# Antibody Fv mutants against ribosomal protein uL29

The target is large ribosomal subunit protein uL29 from Dehalococcoides mccartyi.

Target sequence: MNISDIRGLSDTEIKKKLEDSHKELFELRLKLSTRQLVNHRELPRVKNDIARILTVMRERELQIR

Starting Fv, with each chain numbered sequentially: VH: QVQLVQSGAEVKKPGASVKVSCKASGYTFTDYLIHWVRQAPGQGLEWMGYIYPGNGKAKYNEKFRGKATMTSDTSASTAYMELSSLRSDDTAVYYCARTEIKPGPLDYWGQGTTVTVSS VL: DIVMTQSPSTLSASVGDRVTITCKASQDIFFILAWYQQKPGKAPKLLISDTDDLESGVPSRFSGSGSGTEFTLTISSLQPDDFATYFCQQGLYTPYTFGQGTKLEIK

This is the structural model for those sequences.
């Protein structure tokens, strides 16, 4: 999900998206710790999604973009 | 080389005000946040708030709203924090530190400014 | 506010020991957790960002791990320069909050 898509979300939608990404991150880390099959690229992807979401939330807090 | 240099130690009486400065160098001042963190003697670290010099807006920890005022001067690459109506429990070391706009760590810290409030 | 709780508050250890400091958040902070080292009379120094990213110039004996609400700082072989106070910090939501600190002392 790119940052321009995230910037189009309402405050409610962006918080929901963060919650969903958080759940995905937790599930991936659980799968890795129990040696279940997981694509190695999924963890970096989910972390990047979270970082982009948090960046947009900070921008709204600062009233920029 | 990133550097934050703070003003010198202050001794104040109760009821006075103090203004601490934090001069930034080695990076683009308006691209980063400047945070203020206090440490009372023998105590841990407490976040007071930040200022974004890019637009002059500040965000305060509600505990310090009305006590602290954060400002910046972009032409001098300097952030300021003024503490009003000083009391003895305002005695602490006050640090400035920076972060990127995105959530993240306080990567560079000033050396600290000791403010002592005594009768 | 997100409460950050460190354990232990004081840790006594000898040079060469492996030590672990834990940090628990009162709610999920994902991976947005930093560790700082502070020596008396000095400003805190960033050691680790984003749970496990070692800051440039920090010795490789320092490492971090964890996620969500539980995080650890590990020093694999303690050196004399490592006796200091360590703080964790969440950088996700304001007010940003620090753990109460862990003082690492020479045994």
């Amino acid at each position: 999900m790119n940052i321009s898509d995230i910037r189009g979300l309402s405050d409610t939608e962006i918080k929901k998206k963060l919650e969903d990404s958080h759940k995905e991150l937790f599930e991936l880390r659980l799968k890795l710790s129990t040696r279940q099959l997981v694509n190695h690229r999924e963890l970096p992807r989910v972390k990047n999604d979270i970082a982009r979401i948090l960046t947009v939330m900070r921008e709204r807090e600062l009233q920029i973009r | 080389q990133v550097q934050l240099v703070q003003s010198g130690a202050e001794v104040k009486k109760p009821g006075a005000s103090v203004k601490v400065s934090c001069k930034a160098s080695g990076y683009t001042f308006t691209d980063y946040l400047i945070h203020w963190v206090r440490q009372a003697p023998g105590q841990g670290l407490e976040w007071m708030g930040y200022i974004y010099p890019g637009n002059g807006k500040a965000k305060y920890n509600e505990k310090f709203r009305g006590k602290a005022t954060m400002t910046s001067d972009t032409s001098a690459s300097t952030a300021y924090m003024e503490l009003s109506s000083l009391r003895s429990d305002d005695t602490a070391v006050y640090y400035c530190a920076r972060t990127e706009i995105k959530p993240g760590p306080l990567d560079y810290w000033g050396q600290g400014t000791t403010v002592t409030v005594s009768s | 506010d997100i409460v950050m709780t460190q354990s232990p508050s004081t840790l006594s250890a000898s040079v060469g020991d492996r030590v672990t400091i834990t940090c628990k958040a009162s709610q999920d902070i994902f991976f947005i957790l930093a560790w700082y080292q502070q020596k008396p009379g000095k400003a805190p120094k960033l050691l680790i960002s984003d749970t496990d990213d070692l800051e440039s110039g920090v010795p490789s004996r320092f490492s971090g791990s964890g996620s969500g609400t539980e995080f650890t700082l590990t020093i694999s072989s303690l050196q004399p320069d490592d006796f200091a106070t360590y703080f964790c910090q969440q950088g996700l939501y304001t007010p940003y909050t620090f753990g109460q600190g862990t003082k690492l002392e020479i045994k």

All structures and binding outcomes here are computed predictions, with no experiment behind them.

## CDR-L1 and the CDR-H3 loop

The first mutant carries light-chain F31→T, replacing a ring that rests against target K47 and I50. Were the binder to take on this edit, the predicted result would be about the same binding, so the starting design stays. T31 only grazes target H22, L25 and R29, while light-chain D28 loses target H22 and heavy-chain I101 loses target I64. The contacts do not explain why these losses are tolerated.

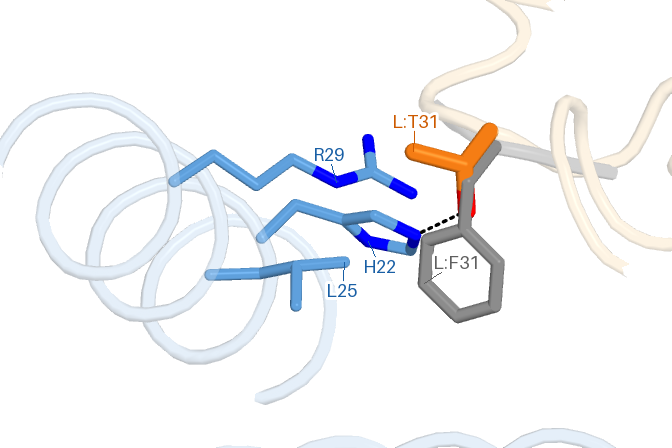
Light-chain F31→T, with the old binder laid onto the new pose, shows the old side chain in gray, the new one in orange and target H22, L25 and R29 in blue. Each close-up shows one of several predicted models, with close polar atoms joined by dashes; some don't hold up in repeat predictions, and the text doesn't count them.

Heavy-chain I101→G removes a side chain that touches target I64, at a position whose backbone hydrogen-bonds to target R58. Predicted binding after this edit is reduced. The mutant cannot be placed reliably on the target, so lost packing or a looser loop is only a possible cause.

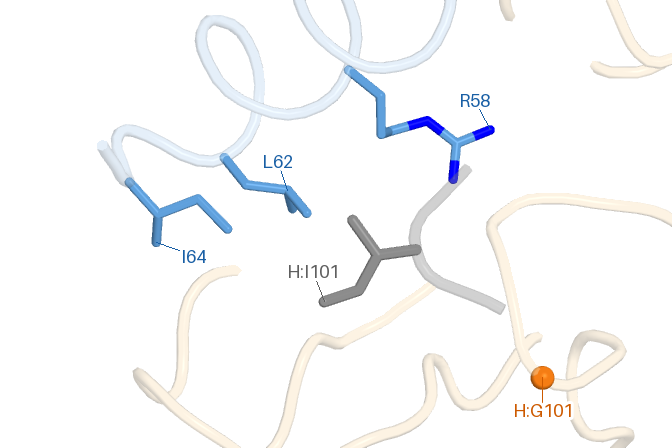
Heavy-chain I101→G is laid onto the earlier design's pose beside target R58, L62 and I64.

Light-chain F30→M alters a residue lying against target L18, H22 and I50. The edit helps modelled binding, and this mutant becomes the best design so far. M30 keeps target H22 and I50 and trades L18 for L25, which light-chain F31 now reaches too. A flexible hydrophobic chain may fit this helical surface more easily than a rigid ring.

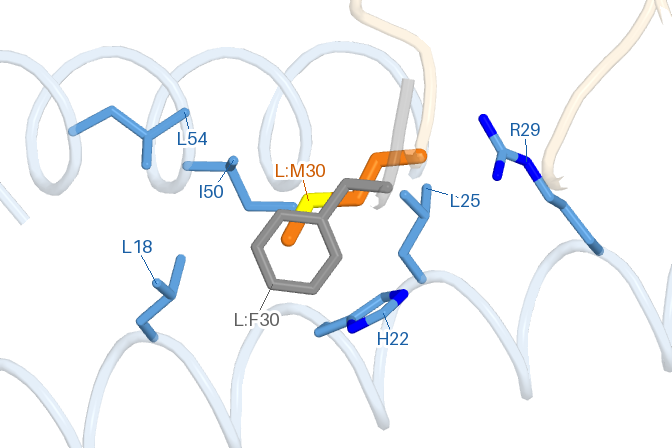
Light-chain F30→M is shown with target L18, H22, L25, R29, I50 and L54.

## CDR-H2, CDR-L3 and CDR-H3 along the target's C-terminal stretch

Heavy-chain Y52→R replaces a ring that covers target L62 and I64. It yields a binder expected to grip less firmly than the best design so far. R52 retains only target I64, although heavy-chain L33 gains contact with target R58 and L62. These two aliphatic target residues, L62 and I64, probably suit an aromatic face better than a charged chain.

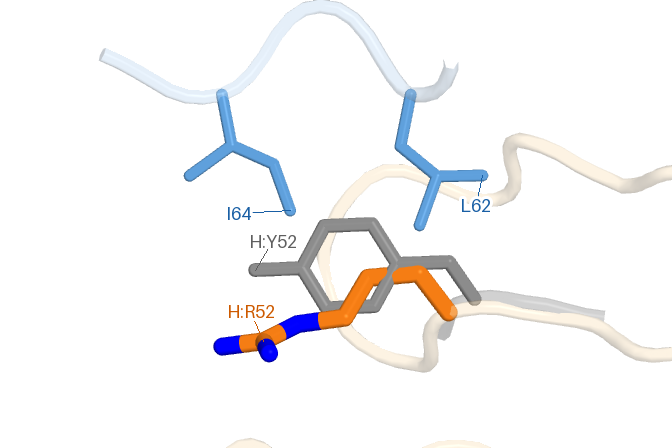
Heavy-chain Y52→R is shown with target L62 and I64.

Light-chain L92→W enlarges a CDR-L3 residue that sits against target L54. Set against the best design so far, the mutant is predicted to bind more weakly. W92 keeps target L54 and adds L18, so extra contact is not enough; the bulky ring may fit less comfortably than leucine.

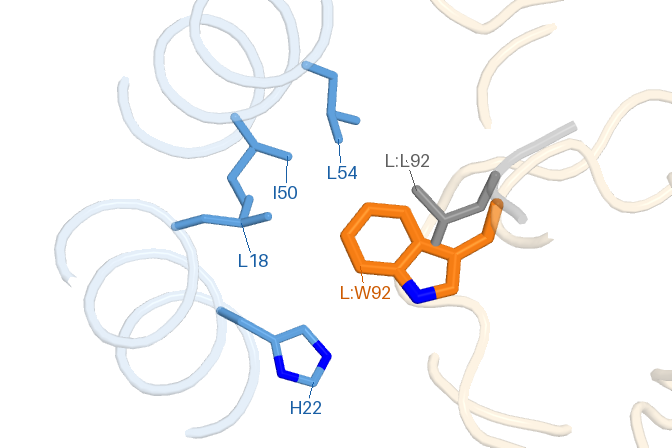
Light-chain L92→W appears beside target L18, H22, I50 and L54.

Heavy-chain K57→R changes a CDR-H2 residue that touches and hydrogen-bonds to target Q63. With this edit, modelled binding would be essentially unchanged, and lysine stays. R57 preserves both interactions and also reaches target L62. Either long, basic side chain seems able to supply the hydrogen bond.

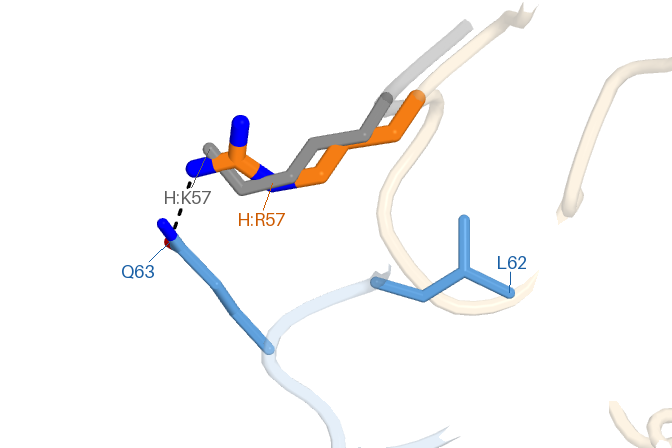
Heavy-chain K57→R appears beside target L62 and Q63.

Heavy-chain I101→D puts an acid where isoleucine now contacts target R58 and I64 and bonds to R58 through its backbone. Predicted binding after the edit is sharply reduced. D101 keeps the backbone bond but none of the packing. Heavy-chain K102 loses target T55 and light-chain S67 loses target R29, while light-chain I32 gains target L54. Despite the nearby arginine, the position appears to need nonpolar bulk more than an opposite charge.

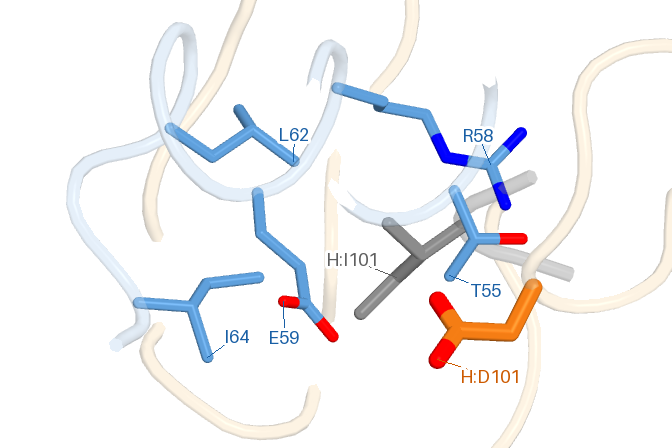
Heavy-chain I101→D is shown with target T55, R58, E59, L62 and I64.

Light-chain L92→N swaps the leucine on target L54 for a polar residue of similar size. The edit hurts computed binding. N92 only brushes target L54, and an amide is probably a poor partner for that hydrocarbon side chain.

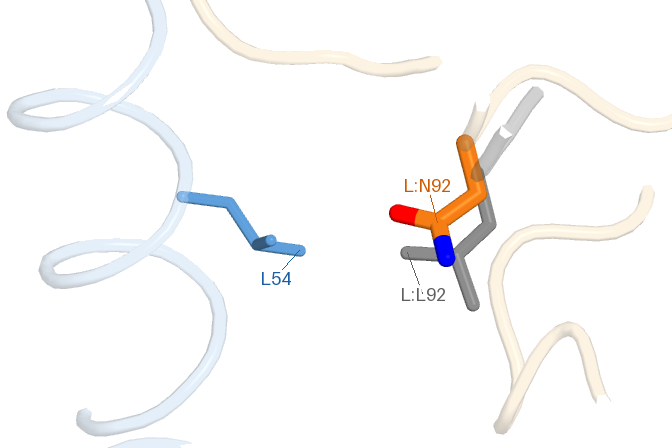
Light-chain L92→N is shown with target L54.

Light-chain L92→K places a long, charged chain at the same contact with target L54. The resulting binder is predicted to hold the target less firmly than the best design so far. K92 makes no lasting contact. Together with tryptophan and asparagine, this suggests that the site favors a hydrophobic residue of moderate size.

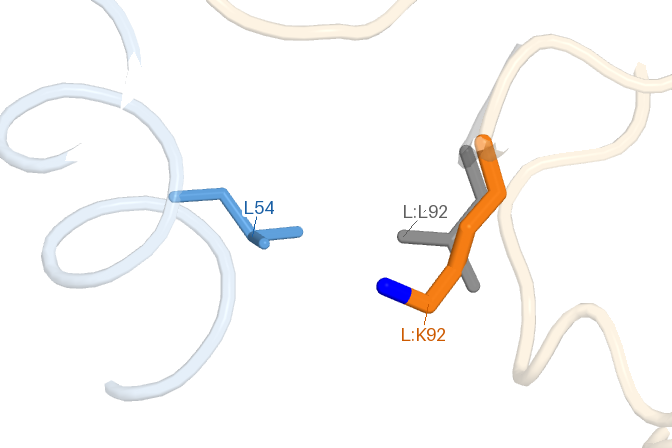
Light-chain L92→K is shown with target L54.

## The light-chain F31 site and the surroundings of target R58

Light-chain F31→L replaces a ring that now spans target L25, K47 and I50. Compared with the best design so far, this mutant binds more weakly in the prediction. The pose shifts, leaving L31 on target H22 and L25. Light-chain D28 loses target H22, and light-chain M30 trades target I50 for E19, while heavy-chain L33 and K102 pick up target R58 and A51, respectively. The rearrangement may be the cost, though threonine at this position lost similar contacts in the starting design without penalty.

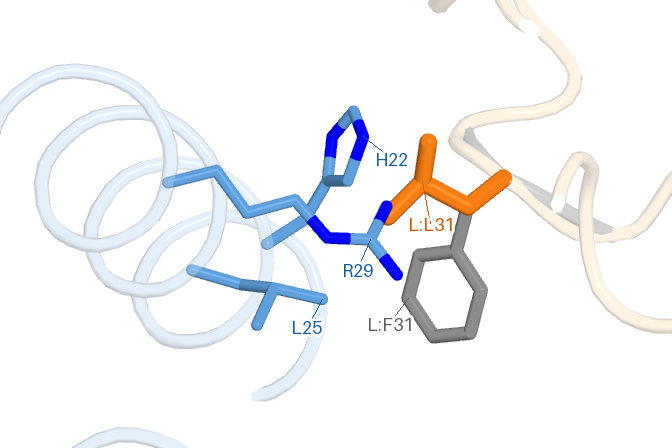
Light-chain F31→L is shown with target H22, L25 and R29, the old binder laid onto the new pose.

Heavy-chain I101→G, now alongside light-chain M30, removes the side chain lying on target R58 and I64. Were the binder to adopt it, a loss of binding would be expected. G101 has no stable contact, not even the backbone hydrogen bond. Heavy-chain K102 also loses target T55, although light-chain I32 gains target L54. Isoleucine may both cover the target and hold the loop's backbone in place.

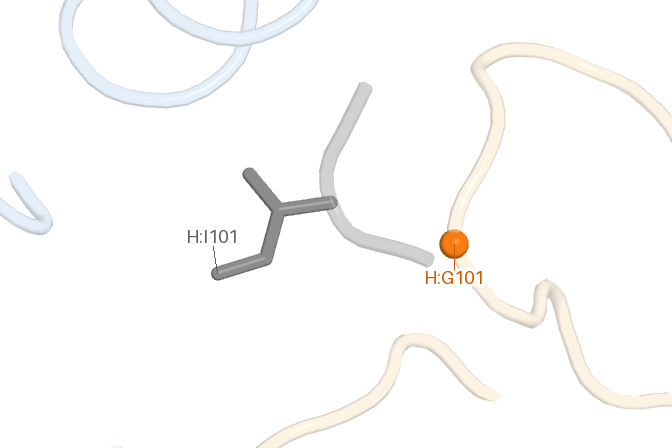
Heavy-chain I101→G is shown with the old binder laid onto the new pose and no target residue near enough to draw.

Heavy-chain K102→P changes the neighboring residue, which leans on target T55. Modelled binding after this edit is lower. P102 touches target T55 and R58, light-chain I32 gains target L54, and the backbone of light-chain L92 bonds to target R58. However, heavy-chain I101 loses its bond and packing with target R58, and heavy-chain P103 leaves target L54. Proline probably reshapes the loop at its neighbors' expense.

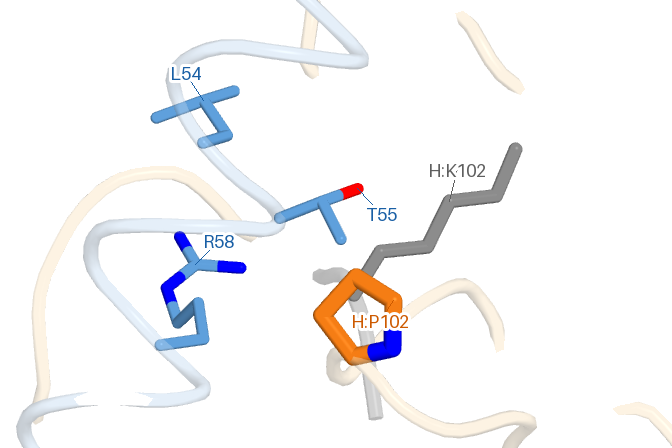
Heavy-chain K102→P appears beside target L54, T55 and R58.

Light-chain F31→D exchanges the ring on target L25, K47 and I50 for a short acid. The edit hurts predicted binding. D31 keeps target L25 and forms a salt bridge with target R29, while light-chain M30 loses target I50 and light-chain S67 loses target R29. The new charge pair apparently fails to repay the disturbance. Both aspartate and leucine, unlike threonine in the starting design, pull light-chain position 30 off target I50, which may matter.

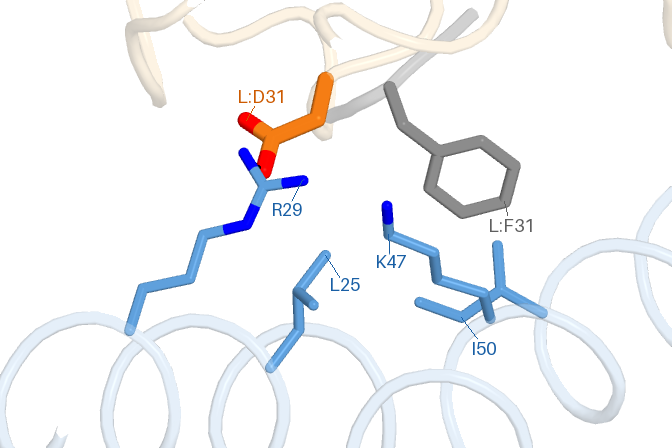
Light-chain F31→D appears beside target L25, R29, K47 and I50.

Heavy-chain T99→E lengthens and charges a CDR-H3 residue that has no persistent target contact. It yields a binder predicted to grip more firmly, which becomes the best design so far. E99 forms a salt bridge with target R58. Heavy-chain L33 gains target R58 and light-chain I32 gains target L54, while heavy-chain K102 leaves target T55. The likely advantage is that the arginine gets an acidic partner while heavy-chain I101 remains in place.

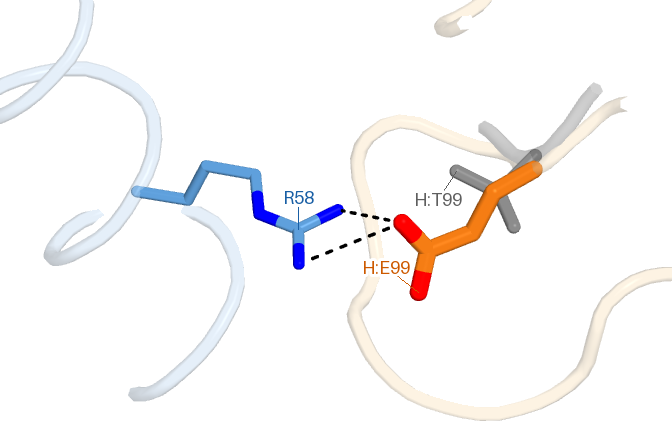
Heavy-chain T99→E is shown with target R58.

Light-chain F31→W enlarges the ring that meets target L25, K47 and I50. Against the best design so far, the mutant is computed to bind more weakly. W31 touches the same residues, but light-chain D52 loses its salt bridge to target K47, light-chain I32 loses target L54, and heavy-chain I101 loses its packing against target R58. The added bulk may nudge the rest of the interface out of place.

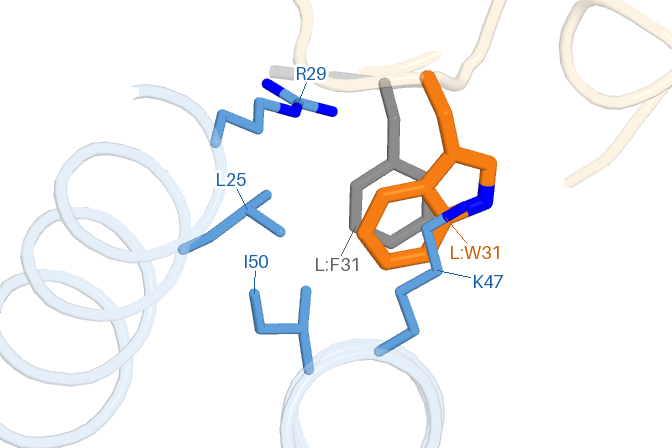
Light-chain F31→W is shown with target L25, R29, K47 and I50.

Heavy-chain I101→G, this time with heavy-chain E99 present, again removes the side chain on target R58 and I64. Were the binder to take it on, the predicted result would be a large loss of binding. G101 keeps neither the packing nor the backbone bond, and the only gain is heavy-chain P103 against target T55. The nearby glutamate apparently cannot stand in for isoleucine.

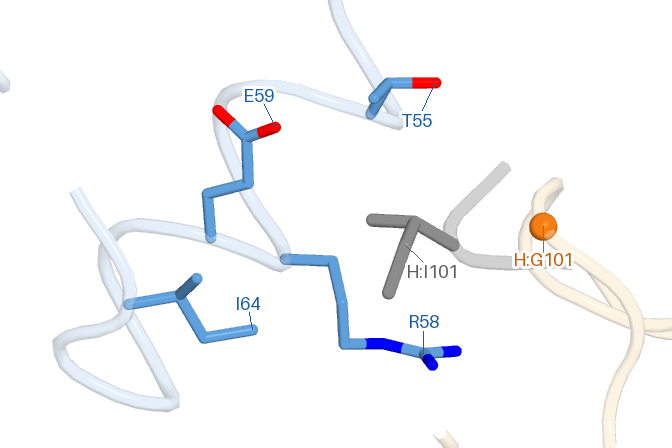
Heavy-chain I101→G appears beside target T55, R58, E59 and I64.

## The whole interface

The best design overall carries light-chain F30→M and heavy-chain T99→E. Its predicted binding is far better than that of the start, and its interface is modelled with moderate confidence.

Final Fv sequence: VH: QVQLVQSGAEVKKPGASVKVSCKASGYTFTDYLIHWVRQAPGQGLEWMGYIYPGNGKAKYNEKFRGKATMTSDTSASTAYMELSSLRSDDTAVYYCAREEIKPGPLDYWGQGTTVTVSS VL: DIVMTQSPSTLSASVGDRVTITCKASQDIMFILAWYQQKPGKAPKLLISDTDDLESGVPSRFSGSGSGTEFTLTISSLQPDDFATYFCQQGLYTPYTFGQGTKLEIK

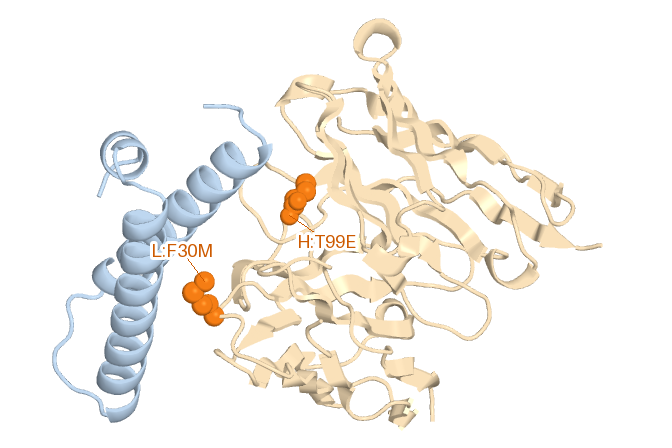
The whole final complex shows the target in pale blue, the binder in pale orange and the side chains changed by light-chain F30→M and heavy-chain T99→E as orange spheres.

The predictions favor a binder that surrounds target R58, with glutamate at heavy-chain 99 for the salt bridge and isoleucine at heavy-chain 101 for packing and a backbone hydrogen bond. Near the target's C-terminus, they favor aromatic heavy-chain Y52 over target L62 and I64, and accept lysine or arginine at heavy-chain 57 beside target Q63. Light-chain Y96 also bonds to target R58, and heavy-chain K59 pairs with target E61, but neither position is varied here.

On the target's helical face, the preferred side chains are hydrophobic and well matched in size: light-chain M30 against H22 and I50, light-chain F31 across L25, K47 and I50, and light-chain L92 on L54. Threonine at light-chain 31 is tolerated in the starting design but untested beside light-chain M30.

The predictions argue most strongly against glycine or aspartate at heavy-chain 101. They also disfavor proline at heavy-chain 102, arginine at heavy-chain 52, leucine, aspartate or tryptophan at light-chain 31, and polar, charged or oversized residues at light-chain 92. An added salt bridge looks most useful where it comes from an idle position and leaves the main hydrophobic contacts intact.